# Minibinder substitutions against a DUF4158 protein

The target was a DUF4158 domain-containing protein from Actinomycetes.

Target sequence: MAQEYLSAAQGDRYGRFVADPTPEELEKFFFLDAAALKEARDKRRFHNRLGWSIQWGTVRMLGTFLTDSGPADVPQVVVEYVAEQLGIADVSVAKLYGDRPQTPYEHASKIRTMLGYREFSAAEDEVAAFIASRVRKSRDSRRELFDRAVLWLIEHRVLLPGITTLSRLVTGGLFAGRRTPLRRWS

Starting binder: MDPRLRALMQRLYEAVARDDLEGQRAALREVARLEVELRAAGRVTPESEQKFRLARAMYERVEEELR

Backbone model:
């Protein structure tokens, strides 16, 4: 049985914005709660307040930080939604985020600690167990299992691994669980 | 977008920039009143809908902080 192959477009979507977030997604992931607002306002420069806050929401929605992509990958509606909450009139300052290259990585590290995110290796057995349980209980396709695993990781505050790492885990769980599809009772 | 909503949102952003919770609350109350008016008149646009949604969330946050 061949492993379901992710298309180039699916690979480009993993851990990235594929469309403008809906109003509900903006409110769920990018509305700064009191703790986040306090942390954002602690930054001296406006572009750092904005950049930190966007990263805070991005990891919560996507399960990964966009430290390598820069602000060009962030939808304008996200930048504007966050800037309004911070009282930043000139959203073009977002382009200055990363003028000191270390800053986005320092922010990602602080957000990870603040929100209790774990590296994938710390939760690999847990998500593998989730996958195995789904395989036993449903007829999800490989794509559906992969998508459920992504959501599981995001819900449990686990940073997304490389896409091939997760794909292999899903396929391994599928093979193990479905080698004997007629192994029902009797 | 209604010019009154634009002016109120600008006033709100300036109060946020000053960390002025009472100024934020005052502006947000006026946004809420304008929302009622524009909905009754059938004049809510998608852009203004997003502003009203954000304003309601900010109002709840400001009210909680002022208690």
């Amino acid at each position: 049985m061949a492993q379901e192959y992710l298309s180039a477009a699916q690979g480009d979507r993993y851990g990235r914005f594929v469309a403008d977030p809906t109003p509900e997604e903006l409110e769920k992931f990018f509305f700064l709660d009191a703790a986040a607002l306090k942390e954002a306002r602690d930054k001296r420069r406006f572009h750092n307040r904005l950049g930190w806050s966007i990263q805070w929401g991005t990891v919560r929605m996507l399960g990964t930080f966009l430290t390598d992509s820069g602000p060009a990958d962030v939808p304008q509606v996200v930048v504007e939604y966050v800037a309004e909450q911070l009282g930043i009139a000139d959203v073009s300052v977002a382009k200055l985020y990363g003028d000191r290259p270390q800053t986005p990585y320092e922010h990602a590290s602080k957000i990870r600690t603040m929100l209790g995110y774990r590296e994938f290796s710390a939760a690999e057995d847990e998500v593998a167990a989730f996958i195995a349980s789904r395989v036993r209980k449903s007829r999800d396709s490989r794509r559906e299992l992969f998508d459920r695993a992504v959501l599981w990781l995001i819900e449990h505050r686990v940073l997304l691994p490389g896409i091939t790492t997760l794909s292999r885990l899903v396929t391994g769980g599928l093979f193990a669980g479905r080698r004997t599809p007629l192994r029902r009772w009797s | 977008m209604d010019p009154r909503l634009r002016a109120l949102m600008q006033r709100l952003y300036e109060a946020v920039a000053r960390d002025d919770l009472e100024g934020q609350r005052a502006a947000l109350r006026e946004v809420a009143r304008l929302e009622v008016e524009l909905r009754a008149a059938g004049r809510v646009t998608p852009e203004s809908e997003q502003k009203f949604r954000l304003a309601r969330a900010m109002y709840e946050r400001v009210e909680e902080e002022l208690r």

All complex structures and effects on binding were computed predictions, not measurements.

## 1. Y13S+V16W

Y13S+V16W was predicted to diminish binding sharply. In the binder's first helix, serine lost the hydrogen bond and packing that Y13 made with target E84. W16 lay against target R41, L86 and G87 and hydrogen-bonded to the Q85 backbone. Losing the tyrosine may have outweighed these contacts, although the two effects were not separated.

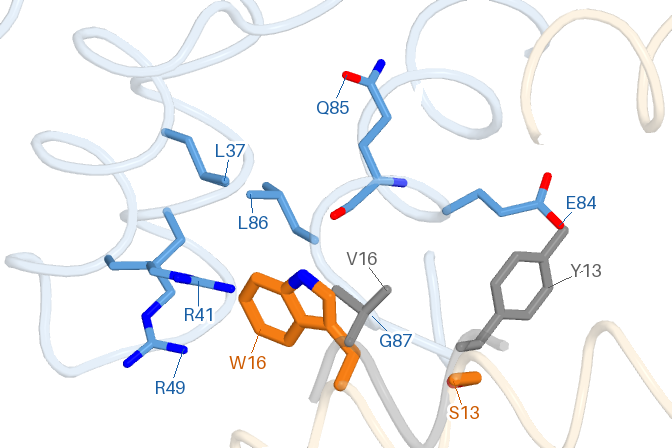
Y13S+V16W, with old side chains gray, new ones orange and target residues, including R41, E84, Q85 and L86, blue. These views use one predicted model apiece and draw its polar contacts as dashes; a bond that most other predictions lack is treated as absent in the text.

## 2. M58Y

The M58Y mutant was expected to be a much weaker binder than the starting design. M58, in the binder's third helix, had rested against target F31, and the mutant could not be placed reliably. A rigid aromatic ring may fit there less readily than flexible methionine.

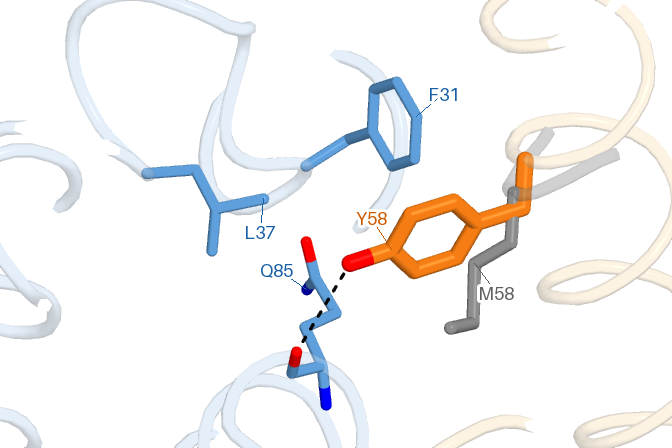
M58Y beside target F31, L37 and Q85.

## 3. V16H+R53L

V16H+R53L was predicted to destabilize the complex greatly. Binder V16 had contacted target L86 and G87, while binder R53 formed a salt bridge with target E27. Leucine cannot supply that charge, a plausible cost, but no dependable binding arrangement emerged to confirm it.

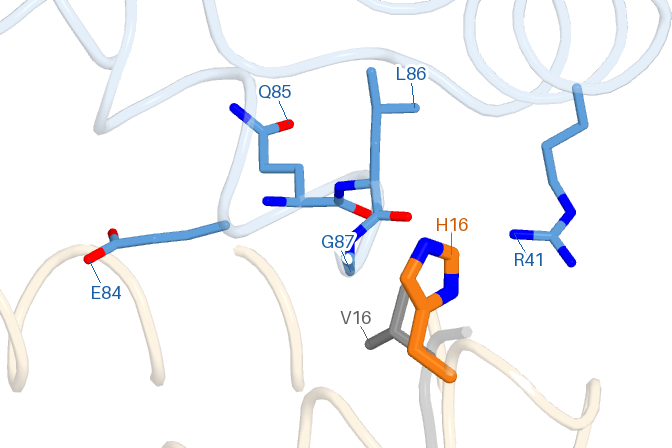
V16H overlaid on the earlier pose, near target R41, L86 and G87.

## 4. A57W

A57W was predicted to boost binding and became the working design. Alanine in the third helix had reached only target F31, whereas tryptophan covered both F31 and E27. Binder R53 also gained a salt bridge to target E24. The larger side chain probably buried surface that alanine had left open.

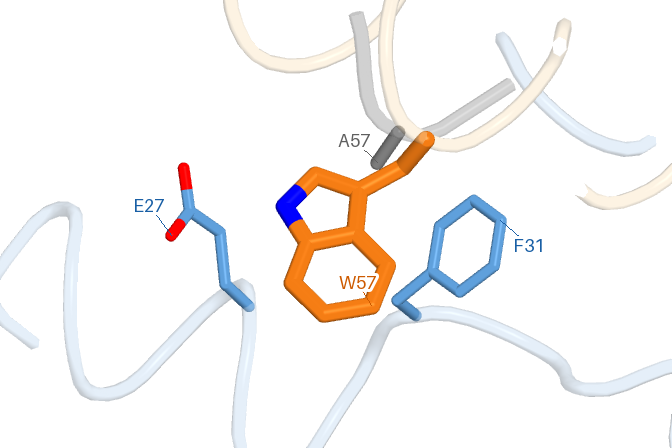
A57W alongside target E27 and F31.

## 5. K51R

With K51R, the mutant was expected to be a weaker binder than the working design. Arginine kept this third-helix position's salt bridge to target E84 and added packing there, while binder Y13 and E65 gained contacts with target G87 and A34, respectively. These contacts did not explain the decline.

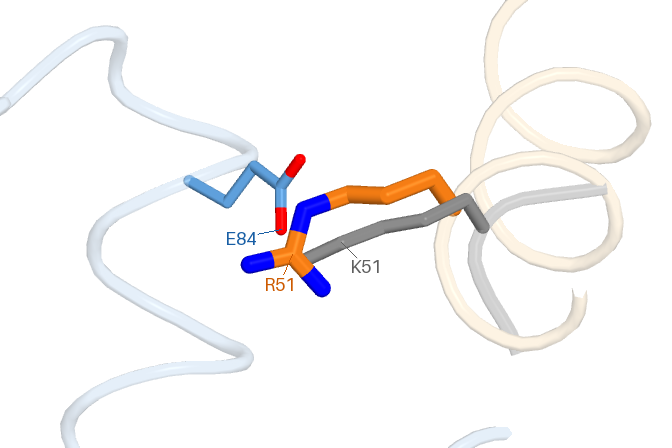
K51R next to target E84.

## 6. Q50Y

Q50Y was predicted to destabilize the complex severely. Glutamine in the third helix had only grazed target P23, L26 and Y81, and with tyrosine the binder's placement became uncertain. The ring may have been too bulky or rigid for that largely nonpolar patch.

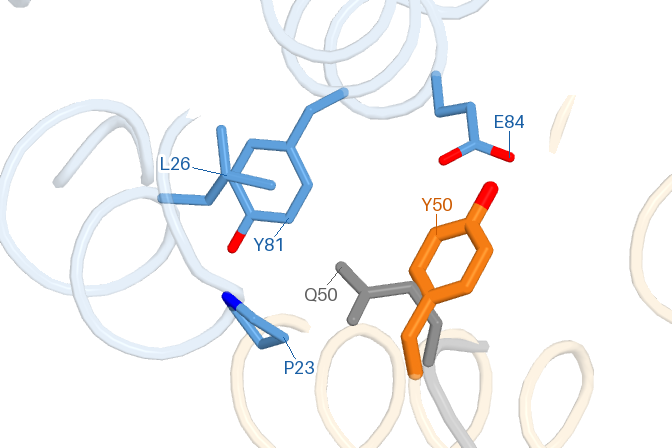
Q50Y superimposed on the earlier pose, with target P23, L26, Y81 and E84.

## 7. V16R+M58H

A far weaker binder was expected from V16R+M58H. No trustworthy complex was obtained. Arginine brought a long, charged side chain to the position facing target L86 and G87, and histidine replaced a methionine lying lightly against target F31 and Q85. Either increase in polarity could have been responsible.

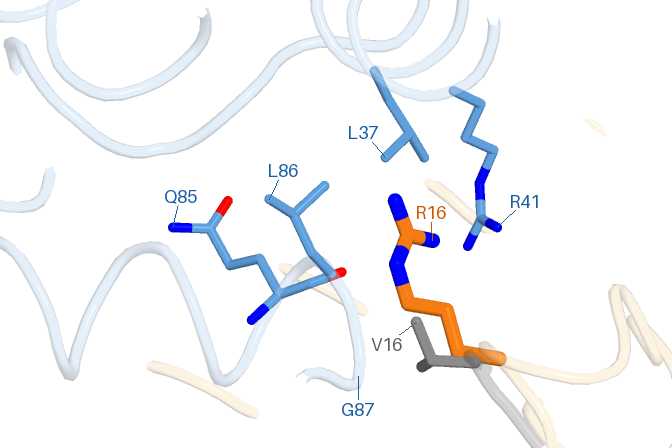
V16R laid over the earlier pose, near target L37, R41, L86 and G87.

## 8. V16T

V16T was predicted to leave binding essentially unchanged and was not kept. Threonine preserved both the backbone hydrogen bond to target R41 and the contacts with L86 and G87. Its branched shape resembles valine's, suggesting that this position tolerated a hydroxyl when shape was conserved.

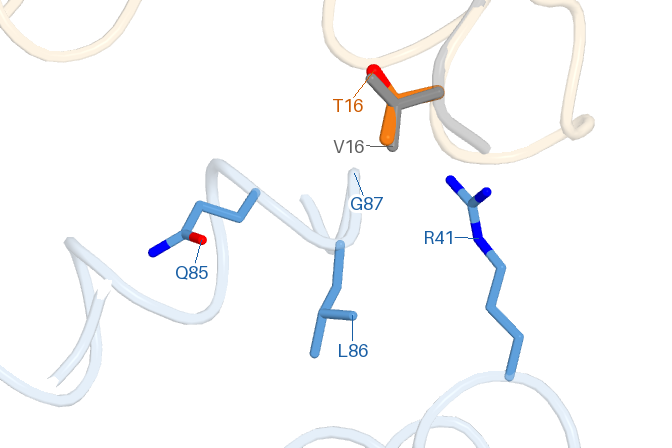
V16T with target R41, Q85, L86 and G87.

## 9. Y13H+R53K

Together, Y13H+R53K were predicted to diminish binding substantially. Histidine still touched target E84 but lacked tyrosine's hydrogen bond. Lysine paired with target E27 alone, whereas arginine's broad guanidinium group had also engaged E24. Both polar losses may have contributed.

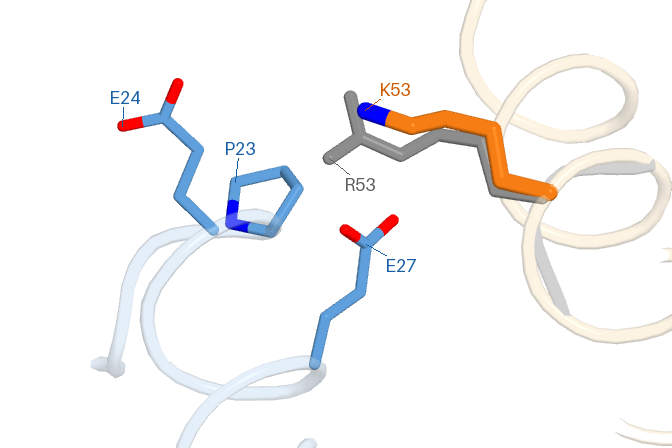
R53K near target P23, E24 and E27.

## 10. R53H+R61W

R53H+R61W was predicted to destabilize the complex heavily. The binder adopted a different pose, with H53 holding no lasting contact in place of the bridges to target E24 and E27. Binder R61, in the third helix, had lain along target F31 and L37 and hydrogen-bonded to the L32 backbone; tryptophan instead met target R100 and P101. One or both arginines probably helped orient the binder.

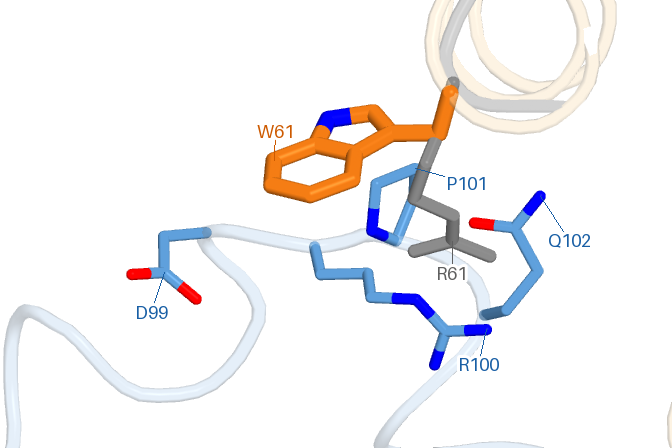
R61W with the old binder overlaid on the new pose, near target D99, R100, P101 and Q102.

## 11. Y13N+A17Y

The Y13N+A17Y mutant was expected to bind far more weakly. Its position on the target was unresolved. Asparagine may have been too short to reproduce tyrosine's hold on target E84, and the new ring may have crowded target L86 and G87, which binder A17 had only brushed.

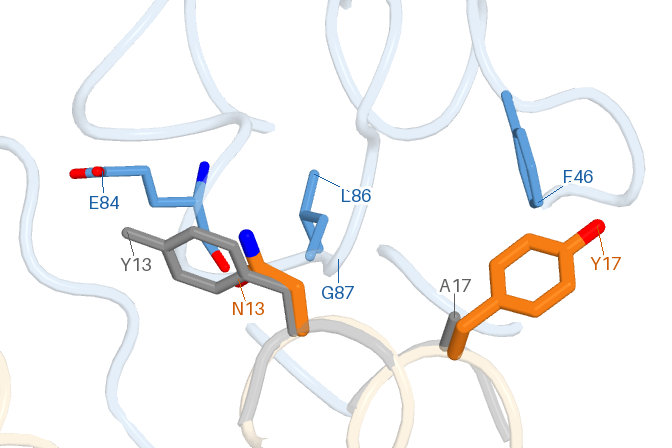
Y13N+A17Y mapped onto the earlier pose, with target F46, E84, L86 and G87.

## 12. Y13S+L54Q

Binding was predicted to diminish steeply with Y13S+L54Q. Serine again gave up target E84. Binder L54 had nestled among target F31, Y81, E84 and Q85; glutamine hydrogen-bonded to the Y81 backbone but lost F31 and Q85. A polar amide probably suited this central site poorly, though its effect was not isolated.

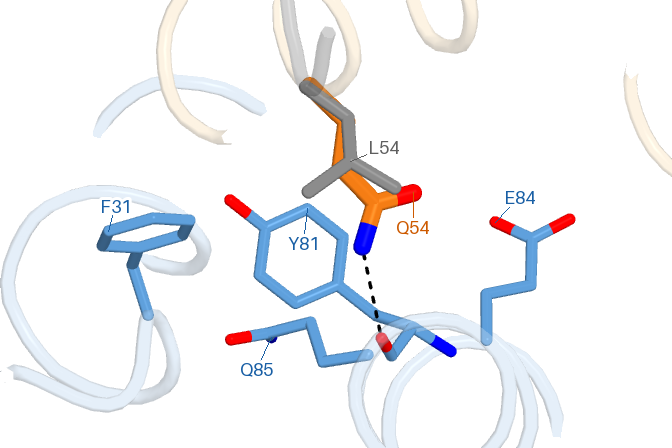
L54Q among target F31, Y81, E84 and Q85.

## 13. Y13D+K51Q

Y13D+K51Q was expected to give a much weaker binder. The mutant had no reliable placement. Both original side chains had engaged target E84, so removing lysine's positive charge while introducing a negative aspartate may have turned attraction into repulsion.

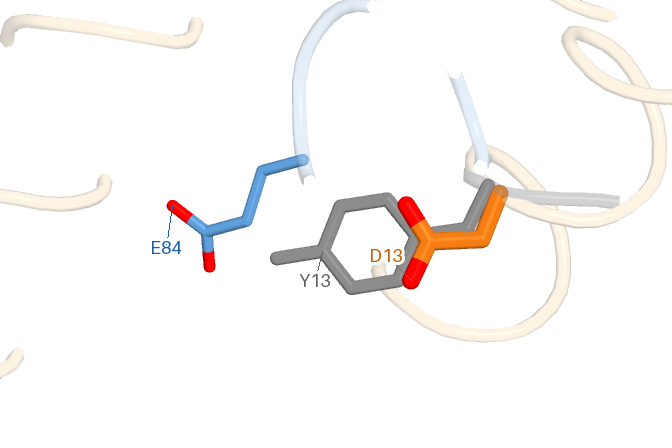
Y13D overlaid on the earlier pose beside target E84.

## 14. R53W

A large destabilization of the complex was predicted for R53W. Tryptophan could not replace the salt bridges to target E24 and E27, and the binding geometry became uncertain. This lone substitution pointed to a need for arginine's charge, although added bulk may also have mattered.

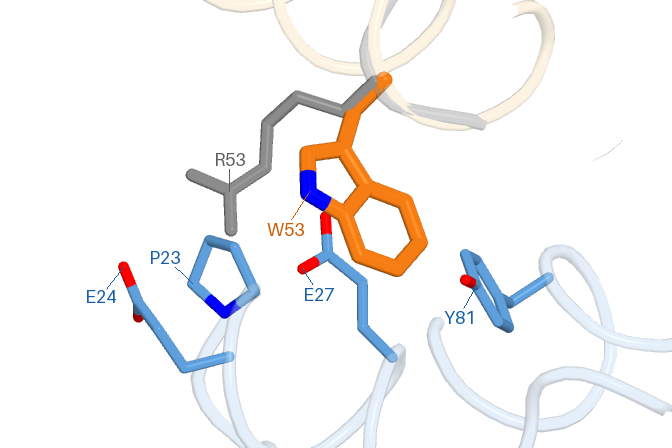
R53W set onto the earlier pose, with target P23, E24, E27 and Y81.

## 15. V16I+W57L

V16I+W57L was predicted to stabilize the complex, and both substitutions entered the working design. Isoleucine retained valine's contacts and also reached target Q85. Leucine covered target E27 and F31 as tryptophan had, so those contacts needed no aromatic ring. Either substitution could have supplied the gain.

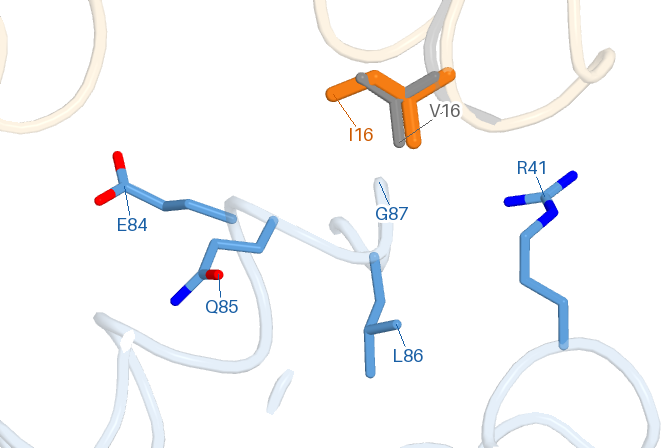
V16I near target R41, Q85, L86 and G87.

## 16. D19E+Q50L

The D19E+Q50L mutant was expected to be a stronger binder and became the working design. In a binder loop, E19 lost the salt bridge that D19 had made with target R41. Binder L50, however, settled against target P23, L26 and Y81. Leucine plausibly filled this nonpolar patch better than glutamine without tyrosine's bulk, but it was never tested alone.

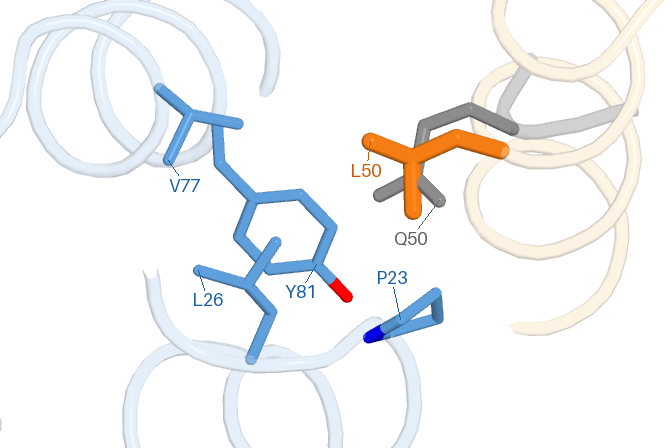
Q50L with target P23, L26, V77 and Y81.

## 17. K51N+R53Y

K51N+R53Y was predicted to diminish binding drastically. The substitutions removed the positive charges that had paired with target E84 and with target E24 and E27. No credible arrangement was found, consistent with a dependence on those salt bridges.

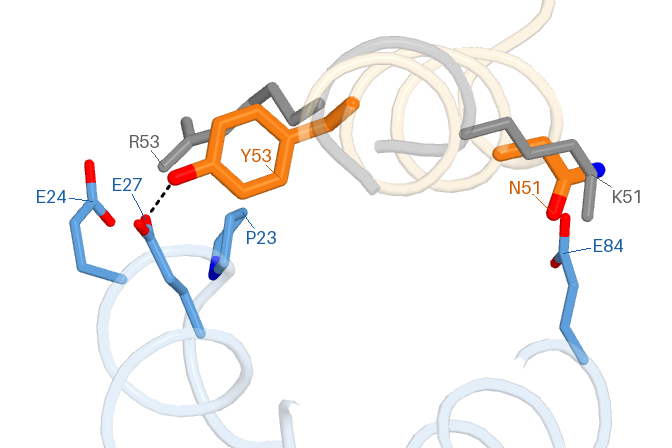
K51N+R53Y near target P23, E24, E27 and E84.

## Final design

The best design was mutant 16, carrying V16I+D19E+Q50L+A57L relative to the start. It was expected to be a far stronger binder than the starting design, and its interface was predicted with confidence.

Final binder: MDPRLRALMQRLYEAIAREDLEGQRAALREVARLEVELRAAGRVTPESELKFRLARLMYERVEEELR

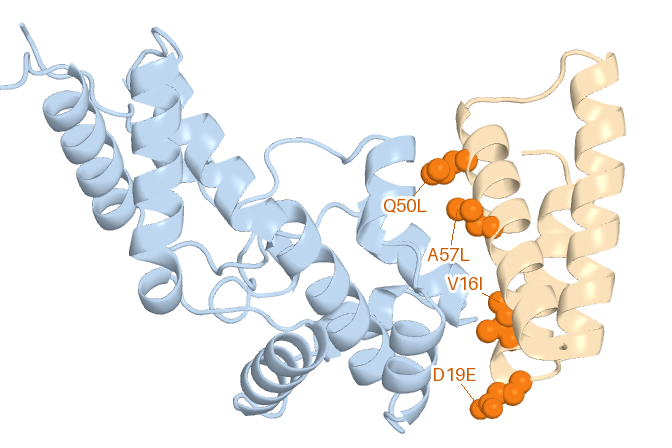
The final complex, with the target pale blue, the binder pale orange and side chains differing from the start as orange spheres.

## What the target wanted

The predictions favored aliphatic side chains along the binder's third helix: L50 against target P23, L26 and Y81; L54 among target F31, Y81, E84 and Q85; L57 over target E27 and F31; and flexible M58 beside target Q85. Basic binder residues flanked them, with K51 pairing with target E84, R53 bridging target E24 and E27, and R61 engaging target F31, L37 and the L32 backbone.

In the first helix, the predictions favored tyrosine at 13, against target E84 and G87, and a compact branched residue at 16, against target L86 and G87. The salt bridge from binder position 19 was dispensable, at least alongside L50.

They disfavored tyrosine at binder positions 50 and 58, arginine at 51 and tryptophan at 53. Every mutant replacing Y13, L54 or R61 was also expected to bind much more weakly, though each carried a second substitution.